The target is an ASCH domain-containing protein from Bacilli.

Target sequence: METKIKQFWDDFAAEHGLVNVSEPEAWSFGTDADTLAQLVKQGIKTATTSGFELYAFDNDPLPKVGEYNIILDSQNEPVCVTKTKVVEVLPFKYISAEHAYHEGEGDRSYDYWHQVHVDFFTKEYASYNATFTPESKCVCEVFELVE

Starting binder sequence: RRLIWELSEEAYAFFRILQRVVREYGWKALRRYYEEMLPELPEEEREYLEAAYEEVVRMMRRPGQ

In silico complex, binder last:
């Protein structure tokens, strides 16, 4: 398994002339990983939202502009590569309908996006004995598919 | 920092189990499974489970939808 992901990156980097770049993170979306990965590959999904406090809970650095990412499916097979373009931290309640649309989920409406993310973050924060609220800070990323 | 492709085969087997626990039962269930399983393992296997747990948290915490 490990070899397939590394081989994918080595081949991708060679094809795109990526020299002396930091090795990418490889990860999958927490829910519906196959669907969301395909949305990214199709250019429909160009944004994502994470809980800001979760980075501190896990002692992880925030994402940075310019980072490459390997998006995996539910079987940990590489689907595509993205490059982070925007990283912005703001309260959940201020996330725009435009951002929600670019997350590409369901009917791409704010109402659908909002309900799904309230449900998701409520469960995720509870696992750390924390409470997600409309005031909770979120990390909003915009990324581009690298073709 | 490159964690998933740096896992041993043994740790990766645990990673796949933990990954399914999170997907099917959630993060609370994952934490309970880990805490209950860890003391039941021989010392060497504990290191594999610990590495897998760390990687599942790091890799799957970036869910965004």
């Amino acid at each position: 398994m490990e070899t397939k992901i590394k081989q994918f990156w080595d081949d991708f980097a060679a094809e795109h002339g990526l020299v002396n770049v930091s090795e990418p993170e490889a990860w999958s979306f927490g829910t519906d990983a196959d669907t969301l990965a395909q949305l990214v590959k199709q250019g429909i999904k160009t944004a994502t939202t994470s809980g800001f406090e979760l980075y501190a809970f896990d002692n992880d650095p925030l994402p940075k502009v310019g980072e490459y990412n390997i998006i995996l499916d539910s079987q940990n097979e590489p689907v595509c590569v993205t490059k982070t373009k925007v990283v912005e931290v703001l309260p959940f309640k201020y996330i725009s309908a435009e951002h929600a649309y670019h997350e590409g989920e369901g009917d791409r409406s704010y109402d659908y996006w909002h309900q799904v993310h309230v449900d998701f973050f409520t469960k995720e924060y509870a696992s750390y004995n924390a409470t997600f609220t409309p005031e909770s800070k979120c990390v909003c990323e915009v990324f581009e598919l690298v073709e | 920092r490159r964690l998933i492709w740096e896992l041993s085969e043994e740790a990766y087997a645990f990673f796949r189990i933990l990954q399914r626990v999170v997907r099917e039962y959630g993060w609370k269930a994952l934490r309970r499974y880990y805490e209950e399983m860890l003391p039941e393992l021989p010392e060497e296997e504990r290191e594999y489970l610990e590495a897998a747990y760390e990687e599942v948290v790091r890799m799957m915490r970036r869910p965004g939808q």

All structures here were computed, and every verdict on binding rests on those predicted interfaces rather than on measurement.

The first variant carried V57->K in the binder's third helix, and was expected to enhance affinity greatly. The starting design could not be placed on the target with confidence, whereas K57 formed a salt bridge with target D58 and lay against target Y128. Lysine probably suited the spot because it offers both a charged tip for the acid and a hydrocarbon stem for the ring. This variant became the incumbent, the design to beat.

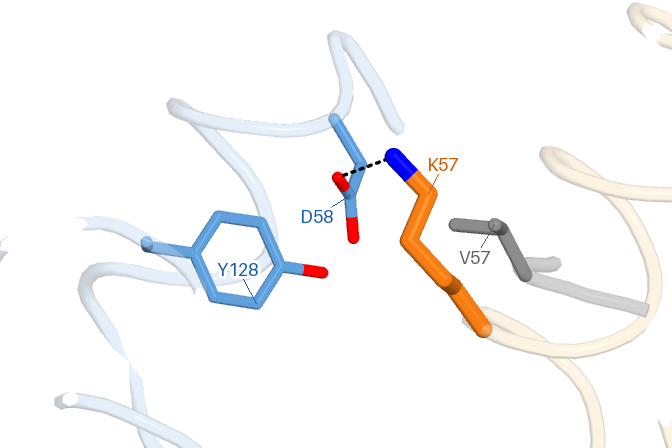
V57->K beside target D58 and Y128, with the old side chain in gray, the new one in orange and target residues in blue. Dashes in these pictures mark polar contacts in a single prediction; only those that persist from model to model count as bonds in the text.

W5->E, in the binder's N-terminal loop, was predicted to be severely damaging. The tryptophan had rested on target I5, K6, E23 and P24, and with glutamate the model no longer settled on a binding mode. Losing a broad ring while bringing negative charge toward target E23 was a plausible cause. The incumbent kept W5.

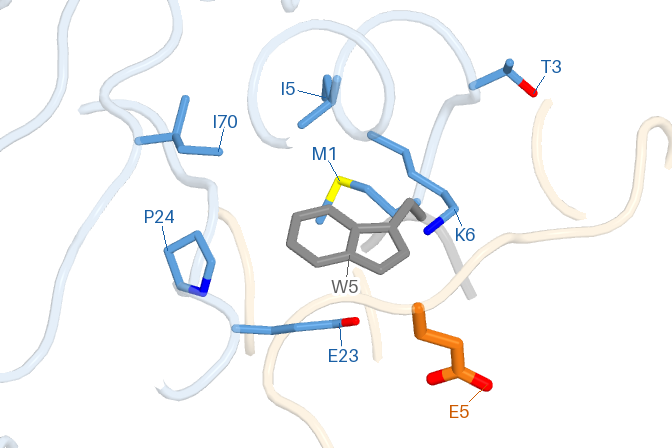
W5->E with target I5, K6, E23, P24 and I70.

Three loop substitutions, R1->I, R61->K and Q65->Y, were together expected to reduce affinity. I1 gave up the arginine's salt bridge to target E25 and found no lasting partner. K61 preserved the salt bridges to target D58 and D60 but lost touch with S50. Y65 traded target L36 and E105 for D32, T35 and a backbone hydrogen bond to Y112. The cost could not be assigned to any one change, and none was kept.

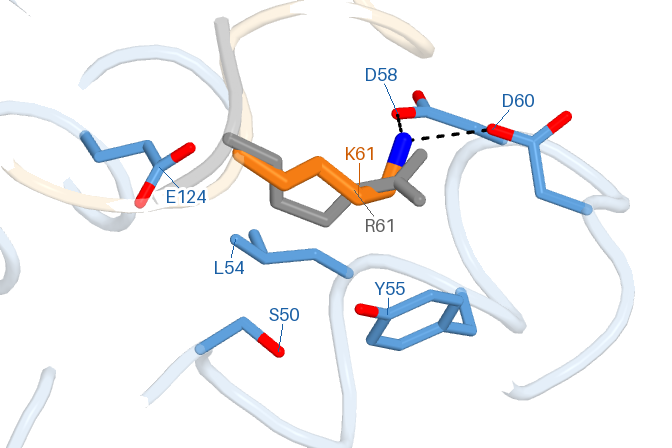
R61->K among target S50, L54, Y55, D58 and D60.

A predicted drop in affinity followed L3->H, M59->Q and R62->Y. H3 added a hydrogen bond to the backbone of target P24, while Q59, in the third helix, stayed on target W27 but left L72. In the C-terminal loop, Y62 retained the arginine's contacts with target W27, F29, G30 and T48, but its salt bridge to E141 became a hydrogen bond. Losing that charge pair may have mattered, though it was not tested alone. The incumbent stood.

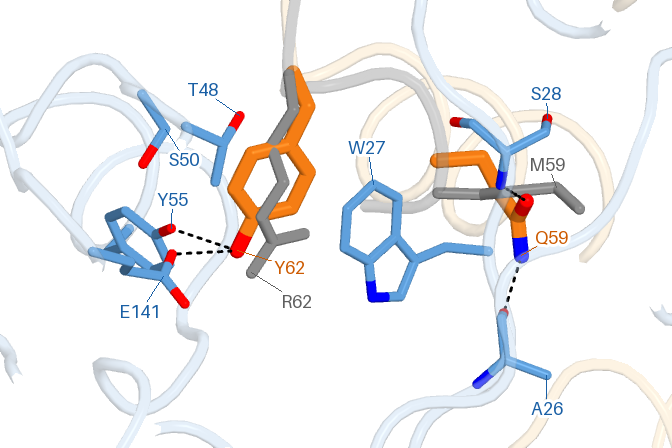
R62->Y and M59->Q with target W27, S28, T48, S50 and E141.

The combination of E6->D, Q19->R and W27->Q was expected to reduce affinity sharply. In the incumbent, E6 sat near the similarly charged target E23, Q19 hydrogen-bonded to target N76, and the binder's W27, in the second helix, leaned on target F120, K123 and E124. The variant had no reliable placement. Removing a large aromatic from beside F120 was a reasonable suspect, although the other two changes could have contributed. All three were discarded.

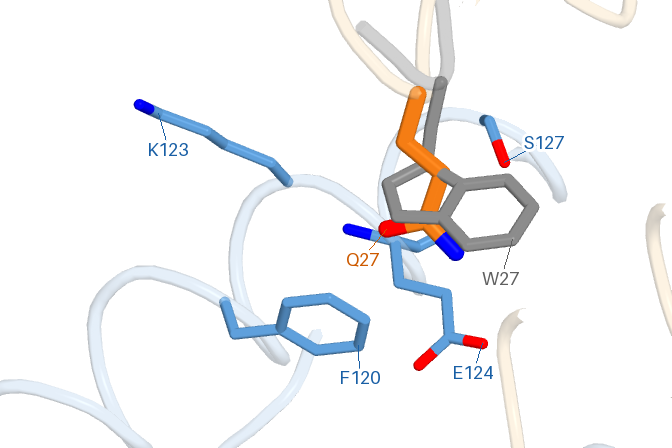
W27->Q, laid onto the earlier design's pose, with target F120, K123, E124 and S127.

E6->F, S8->N and E9->F, near the start of the first helix, were predicted to be highly damaging as a set. The original residues had done little: E6 was near target E23, S8 grazed target M1, and E9 rested against it. Yet the variant could not be docked convincingly, a result those sparse contacts did not explain. The incumbent was unchanged.

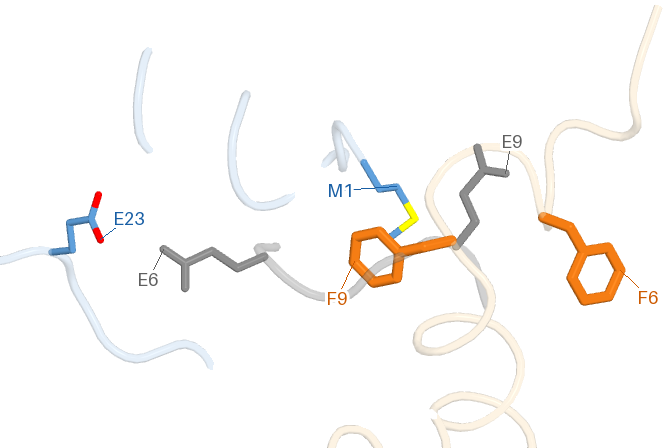
E6->F and E9->F, laid onto the earlier design's pose, with target M1 and E23.

Together, W27->F, K28->L and P63->G were predicted to be advantageous. F27 stayed against target F120 and E124, and L28 settled onto target A126 and S127, where lysine had only brushed S127. G63 gave up proline's contacts with target H117, F120 and F121 but made a backbone hydrogen bond with T49. Unlike proline, glycine has an amide hydrogen and great flexibility, which may have allowed that pairing. The binder's R31 also gained contact with target S127 and a hydrogen bond to N129. Credit belonged to the group, and all three entered the new incumbent.

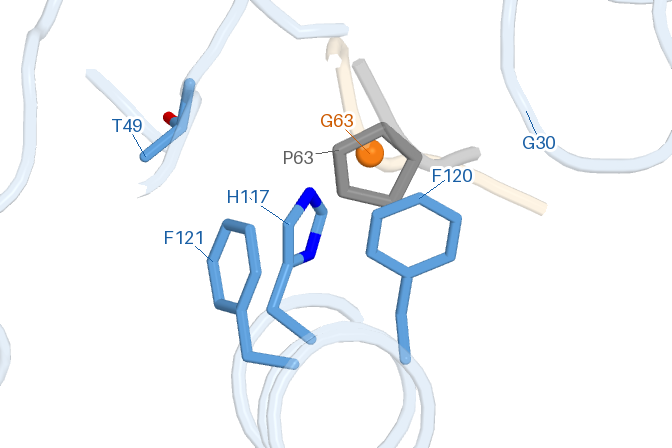
P63->G with target T49, H117, F120 and F121.

R16->Q, in the first helix, was predicted to be tolerated. Arginine had only skimmed target Q75 and N76, and glutamine skimmed N76 alone. So marginal a contact apparently did not need a positive charge. With nothing gained, R16 stayed.

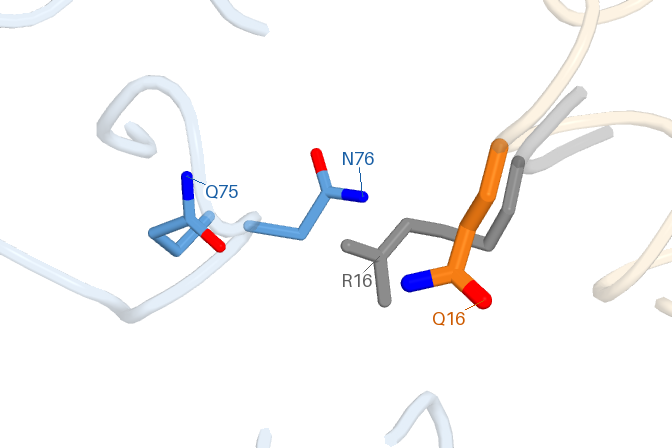
R16->Q near target Q75 and N76.

Farther along that helix, R23->T left expected affinity about where it was. Arginine had hydrogen-bonded to target S28 and the backbone of S74, while the shorter threonine made no consistent contact. The salt bridge between binder R1 and target E25 also disappeared. These interactions seemed to contribute little overall, but the incumbent retained R23.

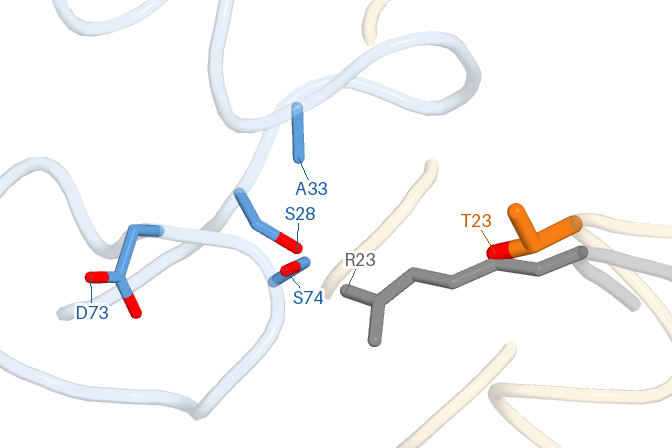
R23->T with target S28, D73 and S74.

F27->R was expected to weaken binding substantially. Arginine formed a salt bridge with target E124 but lost the phenylalanine's contact with target F120. Since tryptophan and phenylalanine had both reached F120, this single substitution suggested that nonpolar contact there was worth more than a charge pair, which must compete with water. F27 remained.

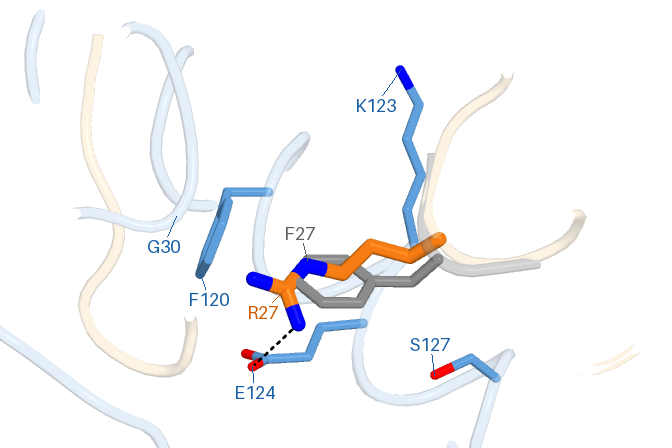
F27->R beside target F120, K123 and E124.

The prediction for Q19->D was essentially neutral. Glutamine's hydrogen bond to target N76 faded to a glancing contact, and binder Y12 lost its bond to the same residue. Meanwhile, binder R23 shifted from target S74 to the backbone of F29, and binder F27 and M60 gained contacts with target K123 and F120, respectively. Either these offset the losses or the N76 bonds mattered little. The substitution was not adopted.

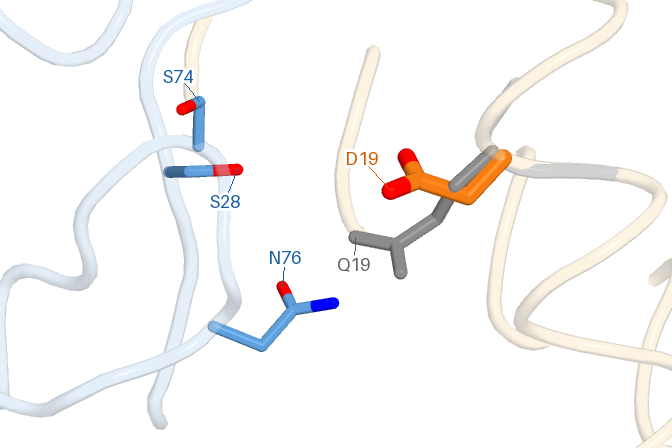
Q19->D with target S28, S74 and N76.

M59->V, at the end of the third helix, was expected to enhance affinity. Methionine had touched target W27 and L72; valine kept W27 and added a backbone hydrogen bond with target S28, while binder M60 lost contact with target G30. A compact nonpolar side chain may have let the two backbones approach, something not seen with the longer glutamine tried earlier. The V59 variant took over as incumbent.

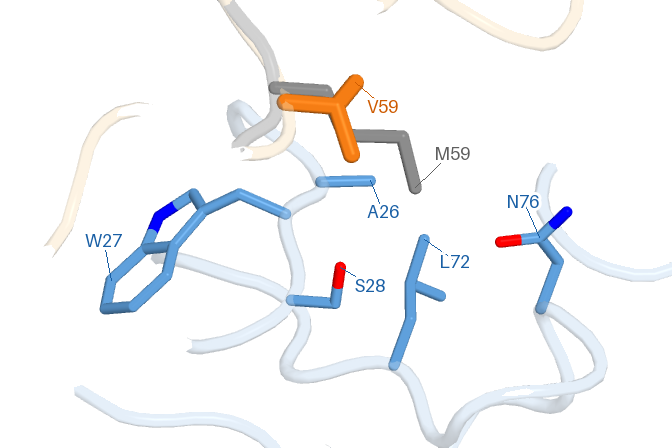
M59->V with target W27, S28 and L72.

With L3->F, predicted affinity hardly moved. The ring extended leucine's contact with target E23 to include P24, but binder W5 lost touch with target I70. The extra bulk seemed to rearrange this loop's contacts without improving them, and L3 was retained.

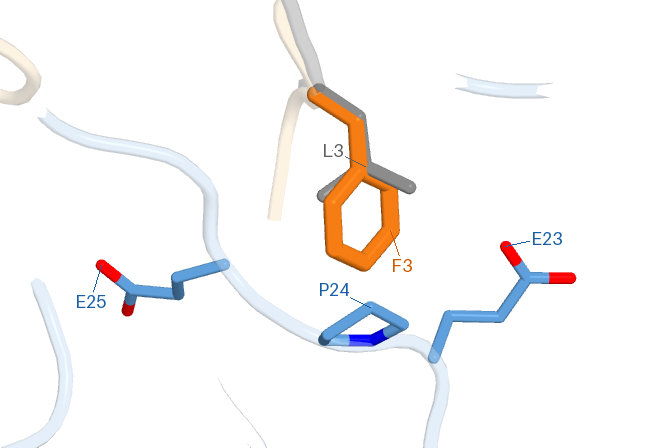
L3->F beside target E23, P24 and E25.

W5->Y was predicted to be tolerated. Tryptophan had spanned target I5, K6, E23, P24 and I70, whereas tyrosine held only K6. Binder L3 and Y12 also lost contacts, while binder R58 gained a hydrogen bond to the backbone of target D58. Set against the glutamate result, this suggested that a neutral aromatic sufficed without the full tryptophan footprint. The incumbent still kept W5.

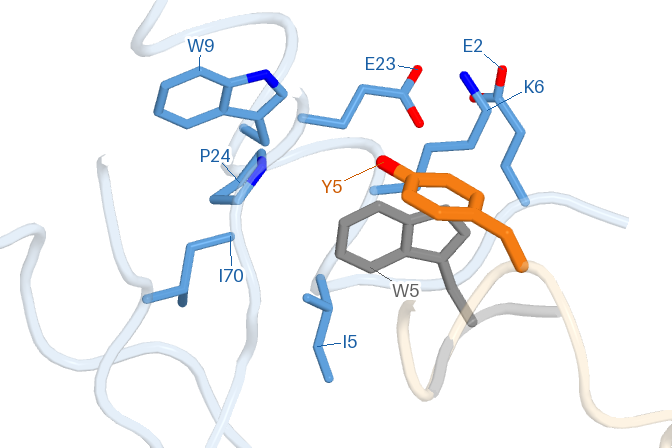
W5->Y with target I5, K6, E23, P24 and I70.

Combining W5->Y with K57->L and M60->L brought a large predicted loss of affinity. Y5 touched target I5 and K6 and hydrogen-bonded to E23, and L60 rested on target G30, which methionine had merely grazed. L57 lost the salt bridge to target D58 and scarcely reached Y128, while binder R62 slipped off target F29 and T48. Because W5->Y alone had been tolerated and lysine had far outperformed valine at position 57, K57->L was the likeliest cause, though it was not isolated. The variant was set aside.

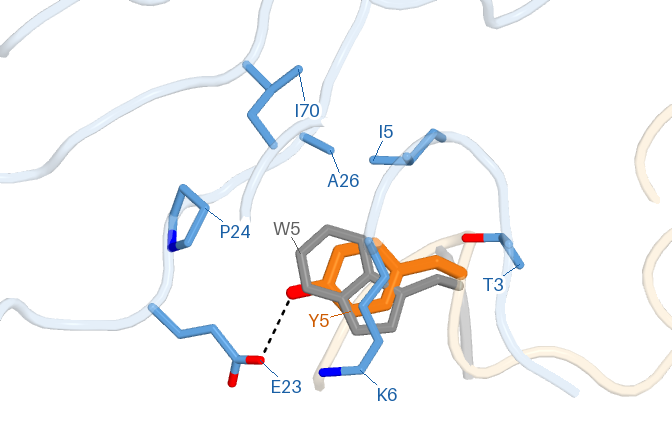
W5->Y with target I5, K6, E23 and P24.

Y12->I, in the first helix, made no appreciable difference to expected affinity. Tyrosine had touched target M1 and hydrogen-bonded to N76; isoleucine, with no hydroxyl to offer, contacted target E2 instead. Binder W5 also lost target I70. The bond to N76 again looked dispensable, and the incumbent kept Y12.

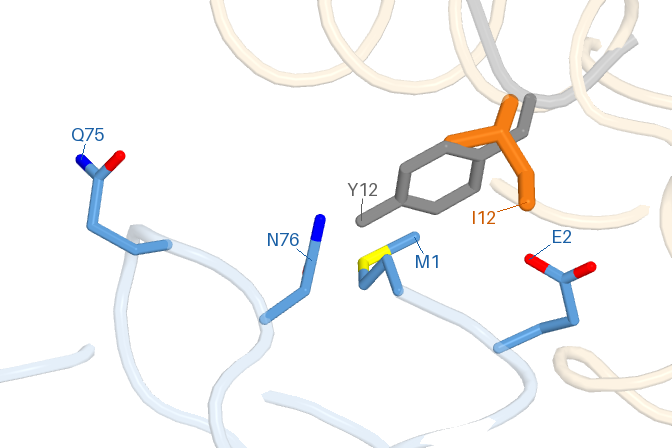
Y12->I with target M1, E2, Q75 and N76.

The best design overall carried W27->F, K28->L, V57->K, M59->V and P63->G. It had a confidently modelled interface and was predicted to bind far better than the start.

Final binder sequence: RRLIWELSEEAYAFFRILQRVVREYGFLALRRYYEEMLPELPEEEREYLEAAYEEVKRVMRRGGQ

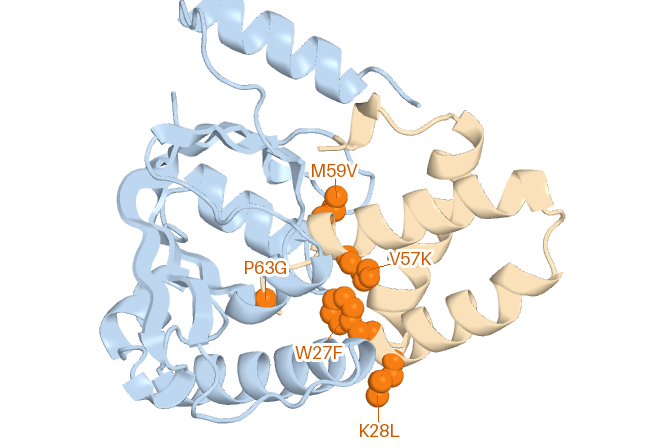
The final complex, with the target in pale blue, the binder in pale orange and side chains that differ from the start as orange spheres.

For this target, the predictions favor three side-chain features most clearly: lysine at binder position 57 to meet target D58 and Y128, an aromatic at 27 against target F120, and an aromatic at 5 near target K6. They also favor a compact valine at 59, against target W27 with its backbone bonded to S28. Leucine at 28, on target A126 and S127, and glycine at 63, paired with target T49, were favored as part of a group with F27.

The modelled interface also uses binder R1, R58 and R61 around the acidic target D58 and D60, and binder R62 at target E141. Keeping those arginines is prudent, although none was tested alone. Binder positions 3, 12, 16, 19 and 23 each accepted a substitution with little predicted effect, so they appear to offer more freedom.

The predictions argue against glutamate at binder position 5, short nonpolar residues at 57, and giving up the ring at 27, even in exchange for a salt bridge.